# A nanobody against a thioredoxin from Paucimonas lemoignei

We start with a nanobody whose CDR2 and CDR3 loops sit against a thiol-disulfide isomerase/thioredoxin from Paucimonas lemoignei. The structures come from a model, and every binding effect is calculated from them, not measured.

Target: MPPRSSRSRFTMLAMILAVTAALSQPLLAKEVSLQRWPSDATAPPLQLTDMDGKEWKLHALRGKVVVLNFWASWCGPCIDELPVFNELAANESYKGKLIILGVNFKESAGVIQRFSGEHQFHYPILMDKSGEYFKKWTNGVLPTTVVIDQQGRPRWRIMGELDRANSGLKPAIDRLLAEPPTSTSRRGAPEAK

Starting binder: QVQLQESGGGLVQAGGSLRLSCAAAGRTSSLKTVGWFRQAPGKEREFVGTMDLGGGSTYYADSVKGRFIISRDNAKNTVYLQMNSLKPEDTAVYYCAASSRIGVFASEYKYWGQGTQVTVSS

Numbering runs sequentially along each chain, without an antibody scheme. The binder's Thr50, Ser57 and Tyr59 gather around target Trp74, while its Asp52 hydrogen-bonds to the backbone of target Gly76. CDR3 reaches from Trp74 to the target loop spanning Asn139 to Leu142. We compare each mutant with the baseline, the best design so far.

## K32S

In CDR1, binder Lys32 forms a salt bridge with target Glu161. Swap it for serine, and predicted binding is improved, so this becomes our baseline. Ser32 has no lasting target contact. The bridge appears dispensable, though the contacts don't explain the gain.

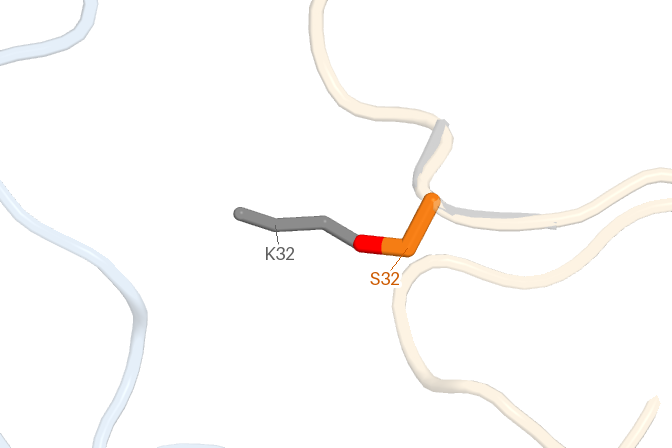
K32S, with the old side chain gray and the new one orange; target residues, blue in these close-ups, are too distant to appear. Throughout, dashed lines are the polar contacts of just the one model drawn; some don't hold up in repeat predictions, and the text doesn't count them.

## I102V

Binder Ile102, in CDR3, touches target Trp74, Pro77 and Leu142, with a backbone hydrogen bond to Leu142. The valine mutant is predicted to bind worse. It keeps those contacts and adds target Cys75, but the pose shifts, so losing a methyl group may alter how the loop seats.

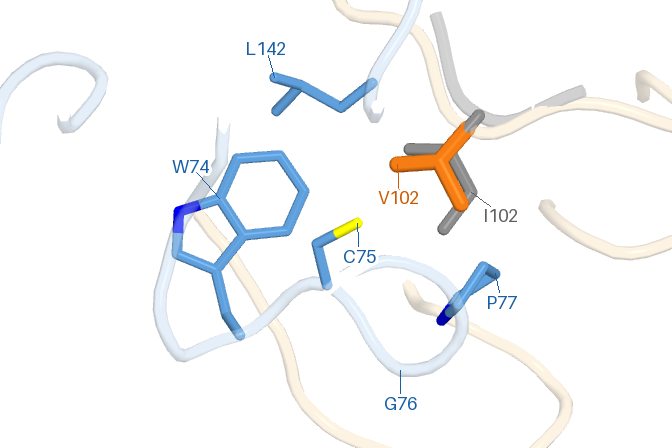
I102V beside target Trp74, Cys75, Pro77 and Leu142.

## Y59I+E108R

Binder Tyr59 lies against target Trp74 and Phe105, and binder Glu108 against target Val141. Swapping both is expected to reduce affinity sharply. The model finds no reliable pose. Either losing an aromatic ring or placing a long, positive side chain by Val141 could be responsible.

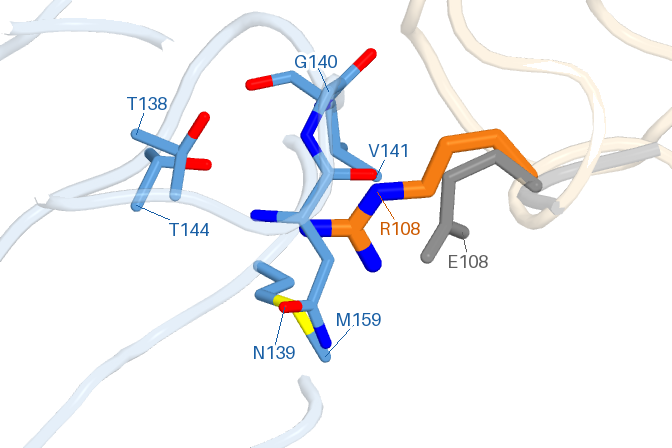
E108R near target Asn139, Gly140 and Val141.

## V104I+F105D

Binder Val104 touches target Phe105 and Phe134 and makes a backbone hydrogen bond with Gly140. The binder's own Phe105 meets target Lys135, Asn139 and Gly140. With both swaps, predicted binding is essentially unchanged, and the baseline stays.

Ile104 keeps valine's contacts, Asp105 only grazes Asn139 and Gly140, and binder Ile102 loses its packing against target Leu142. The ring seems replaceable here, although isoleucine could be compensating.

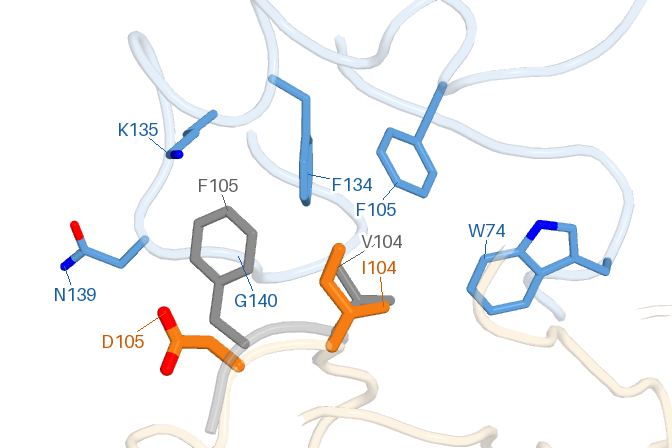
V104I+F105D among target Trp74, Phe105, Phe134, Lys135, Asn139 and Gly140.

## E108D

Now we shorten binder Glu108, the neighbor of target Val141, while keeping its charge. This is predicted to be very harmful, and no dependable pose emerges. Perhaps aspartate offers less hydrocarbon to Val141 and draws the charge into an awkward spot.

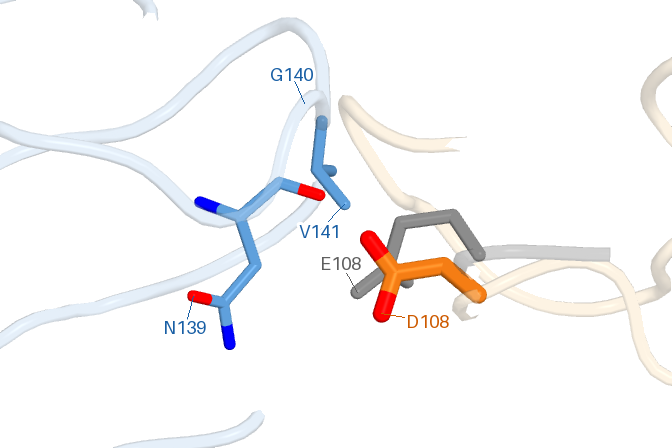
E108D beside target Asn139, Gly140 and Val141.

## F105S

Here serine replaces binder Phe105, which rests against target Lys135, Asn139 and Gly140. Predicted binding is greatly reduced, with the pose uncertain. Lost packing may contribute, but it cannot be the whole story, since aspartate was tolerated alongside V104I.

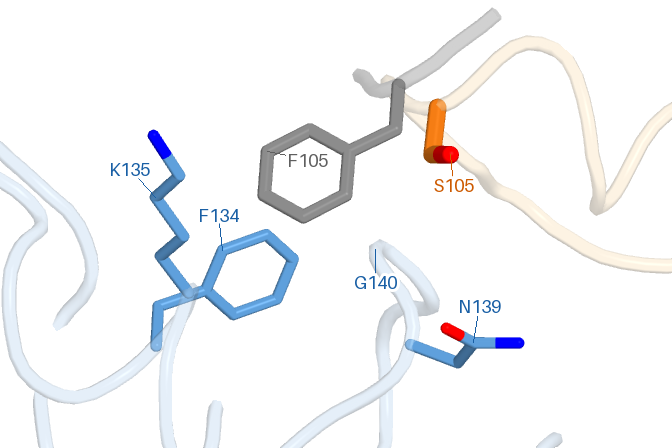
F105S near target Phe134, Lys135, Asn139 and Gly140.

## D52S

Binder Asp52 supplies CDR2's hydrogen bond to the backbone of target Gly76. The serine mutant is predicted to bind worse and cannot be placed with confidence. A carboxylate is a good partner for exposed backbone amides at the start of a helix, and serine may be too short or too weak an acceptor.

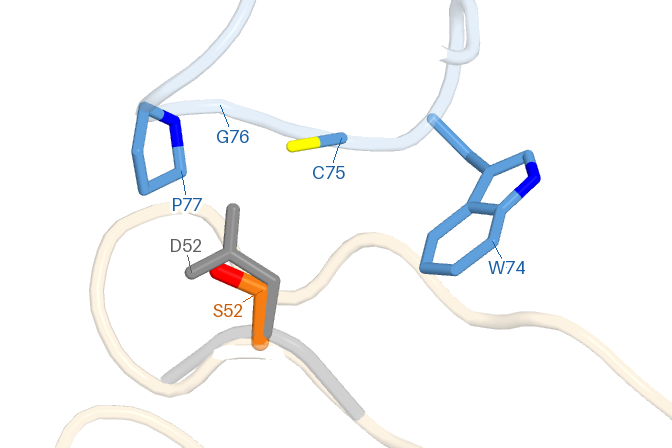
D52S beside target Trp74, Cys75, Gly76 and Pro77.

## S57I+R101F+I102W

Binder Ser57 touches target Trp74, Arg101 touches target Val141 and Met159, and Ile102 sits among target Trp74, Pro77 and Leu142. Making all three larger or more hydrophobic is expected to reduce affinity severely. No convincing pose remains. Tryptophan could crowd the site at 102, but we cannot separate the swaps.

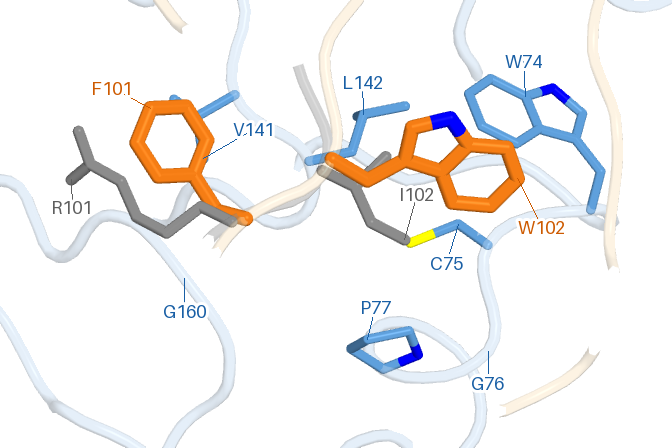
R101F and I102W near target Trp74, Pro77, Val141 and Leu142.

## S29D+F105I+E108F

Binder Ser29 brushes target Leu27, while binder Phe105 and Glu108 cover target Lys135 and Asn139 through Val141. Together, these swaps are predicted to be harmful. With the pose unresolved, the cause is unclear, though simply adding hydrophobic bulk at 108 does not rescue this combination.

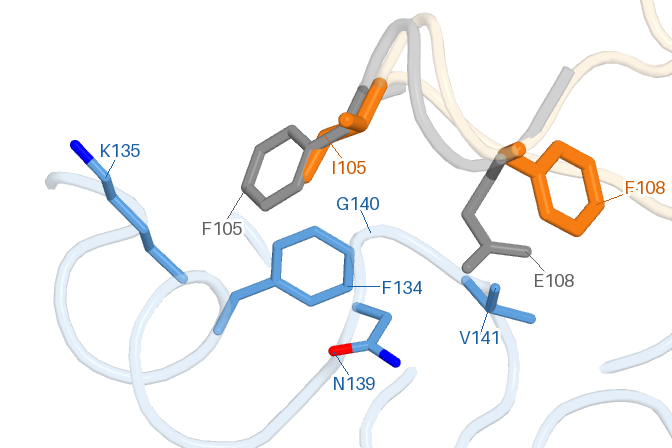
F105I and E108F near target Phe134, Lys135 and Asn139 through Val141.

## V104I+E108V

We return to binder Val104, against target Phe105, Phe134 and Gly140, and Glu108, against target Val141. This pair is expected to enhance affinity greatly, and it becomes the baseline.

Ile104 now touches target Trp74 and Phe105, giving up Phe134 and the backbone bond. Val108 contacts target Gly140 and Val141. Elsewhere, binder Ser100 and Arg101 gain hydrogen bonds to target Glu31 and Ser33, respectively. A compact, uncharged side chain plausibly suits the surface at Val141 and lets CDR3 resettle, but neither swap is tested alone.

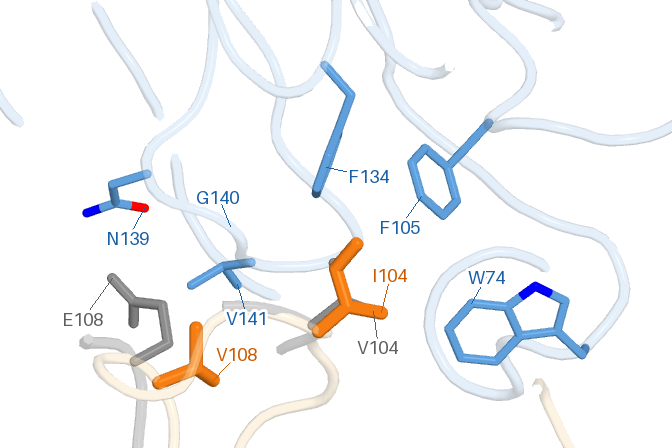
V104I+E108V with target Trp74, Phe105, Phe134, Gly140 and Val141.

## S32R+V34M+F105T

In this baseline, binder Ser32 skims target Ala29, Val34 has no steady partner, and Phe105 touches target Phe134, Lys135, Asn139 and Gly140. The three swaps are predicted to be harmless but no real help, so we leave them behind.

Arg32 reaches target Pro77 and forms a salt bridge with Asp80, while Met34 stays out of contact. Thr105 hydrogen-bonds to the backbone of target Asn139, and Ile104 regains its bond with target Gly140. However, binder Thr50 leaves target Trp74, Ser100 loses its bond to target Glu31, and Arg101 loses its packing there. Gains and losses may cancel.

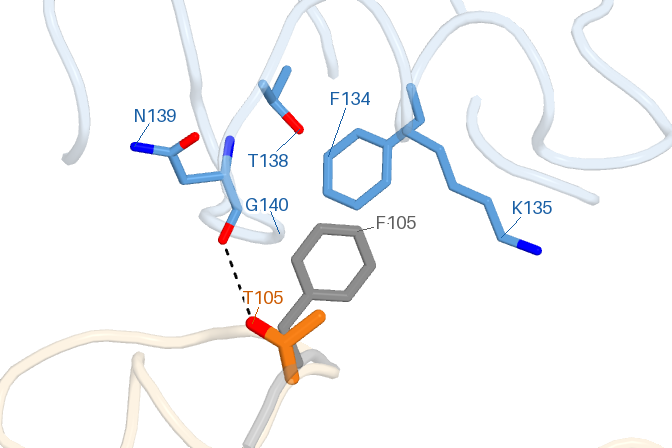
F105T beside target Phe134, Lys135, Asn139 and Gly140.

## S29I+S57T

Binder Ser29 now lightly contacts target Leu28, and Ser57 lies against target Trp74. After these swaps, predicted binding is about the same, and we keep the baseline. Ile29 finds no stable contact. Thr57 stays against Trp74 and adds a hydrogen bond to its backbone, which may merely replace one with water.

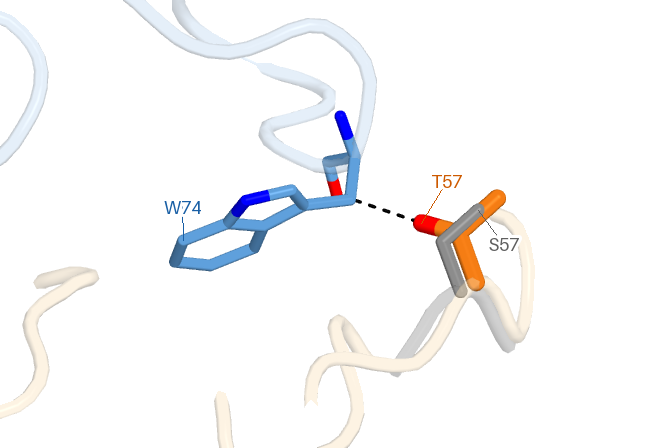
S57T next to target Trp74.

## S57I+R101F+F105V

Binder Ser57 contacts target Trp74, and binder Phe105 spans target Phe134, Lys135, Asn139 and Gly140. Arg101 touches target Val141, forms a salt bridge with Glu31 and hydrogen-bonds to Ser33. This mutant is predicted to bind worse.

Ile57 keeps Trp74. Phe101 touches target Glu31, Val141, Met159 and Gly160 but cannot make arginine's polar bonds. Val105 only skims Asn139 and Gly140, and packing is lost between binder Thr50 and target Trp74, and between Ile102 and target Leu142. Any of these losses could outweigh the new ring's contacts.

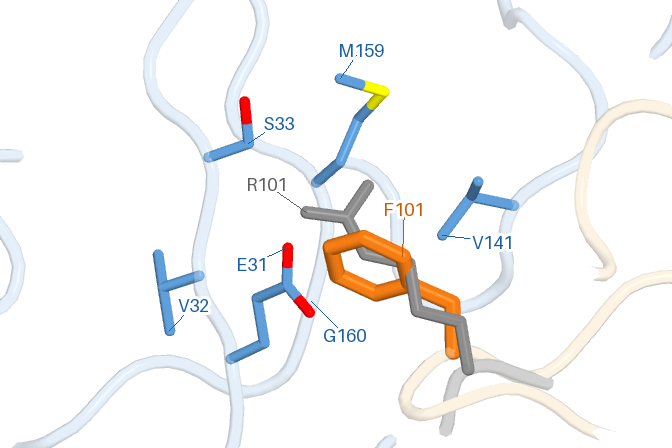
R101F among target Glu31, Ser33, Val141, Met159 and Gly160.

## I102V+I104V+F105L

Binder Ile102 contacts target Trp74, Cys75, Pro77 and Leu142, and Ile104 contacts target Trp74 and Phe105. Binder Phe105 still lies along target Phe134, Lys135, Asn139 and Gly140. Trimming all three is predicted to be helpful, giving us a new baseline.

Both valines keep their partners, including the backbone bond to Leu142, while Leu105 touches only Gly140. The contacts don't explain the gain. Since I102V alone was unfavorable earlier, its effect may depend on the surrounding loop.

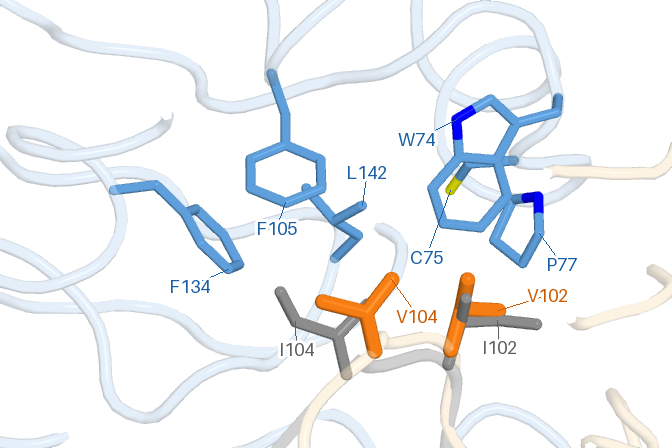
I102V and I104V against target Trp74, Cys75, Pro77, Phe105 and Leu142.

## S30M+D52N+R101P

Binder Ser30 has no regular partner, Asp52 bonds to target Gly76, and Arg101 touches target Val141 and pairs with Glu31. With these swaps, predicted binding is drastically reduced, and no trustworthy pose appears. Removing the charges at 52 and 101 could weaken both anchors, and proline may distort CDR3.

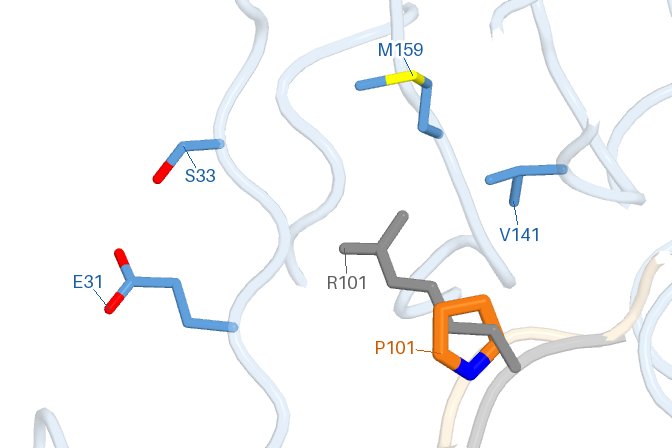
R101P near target Glu31, Ser33, Val141 and Met159.

## What this target wants

The best design carries K32S+I102V+F105L+E108V, with position 104 back to valine. It has a confidently modelled interface and is predicted to bind far better than the start.

Final binder: QVQLQESGGGLVQAGGSLRLSCAAAGRTSSLSTVGWFRQAPGKEREFVGTMDLGGGSTYYADSVKGRFIISRDNAKNTVYLQMNSLKPEDTAVYYCAASSRVGVLASVYKYWGQGTQVTVSS

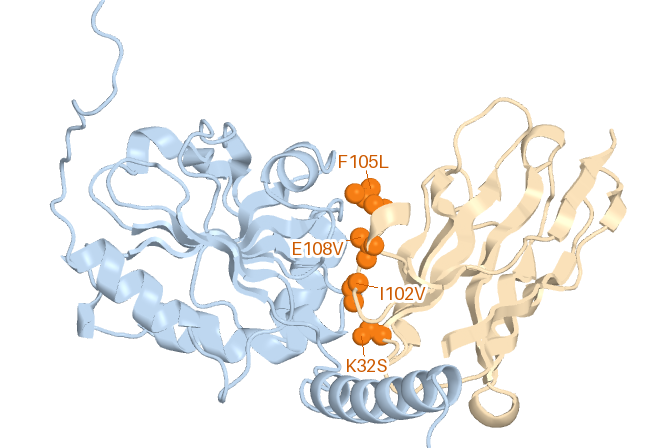
The final complex, with the target pale blue, the binder pale orange and side chains that differ from the start as orange spheres.

The predictions favor surrounding target Trp74 with binder Thr50, a small polar residue at 57, Tyr59, and branched aliphatic residues at 102 and 104, with 102 holding its backbone bond to target Leu142. They favor Asp52 for the backbone of target Gly76, and Ser100 and Arg101 for target Glu31. Beside target Gly140, the best combination has leucine at binder 105 and valine at 108, while position 32 needs no salt bridge.

They argue against serine at 52 or 105 and aspartate at 108, each unfavorable on its own. Replacing Tyr59 or Arg101, or putting bulky residues at 102 or 108, also looks risky, though that evidence comes only from combined swaps.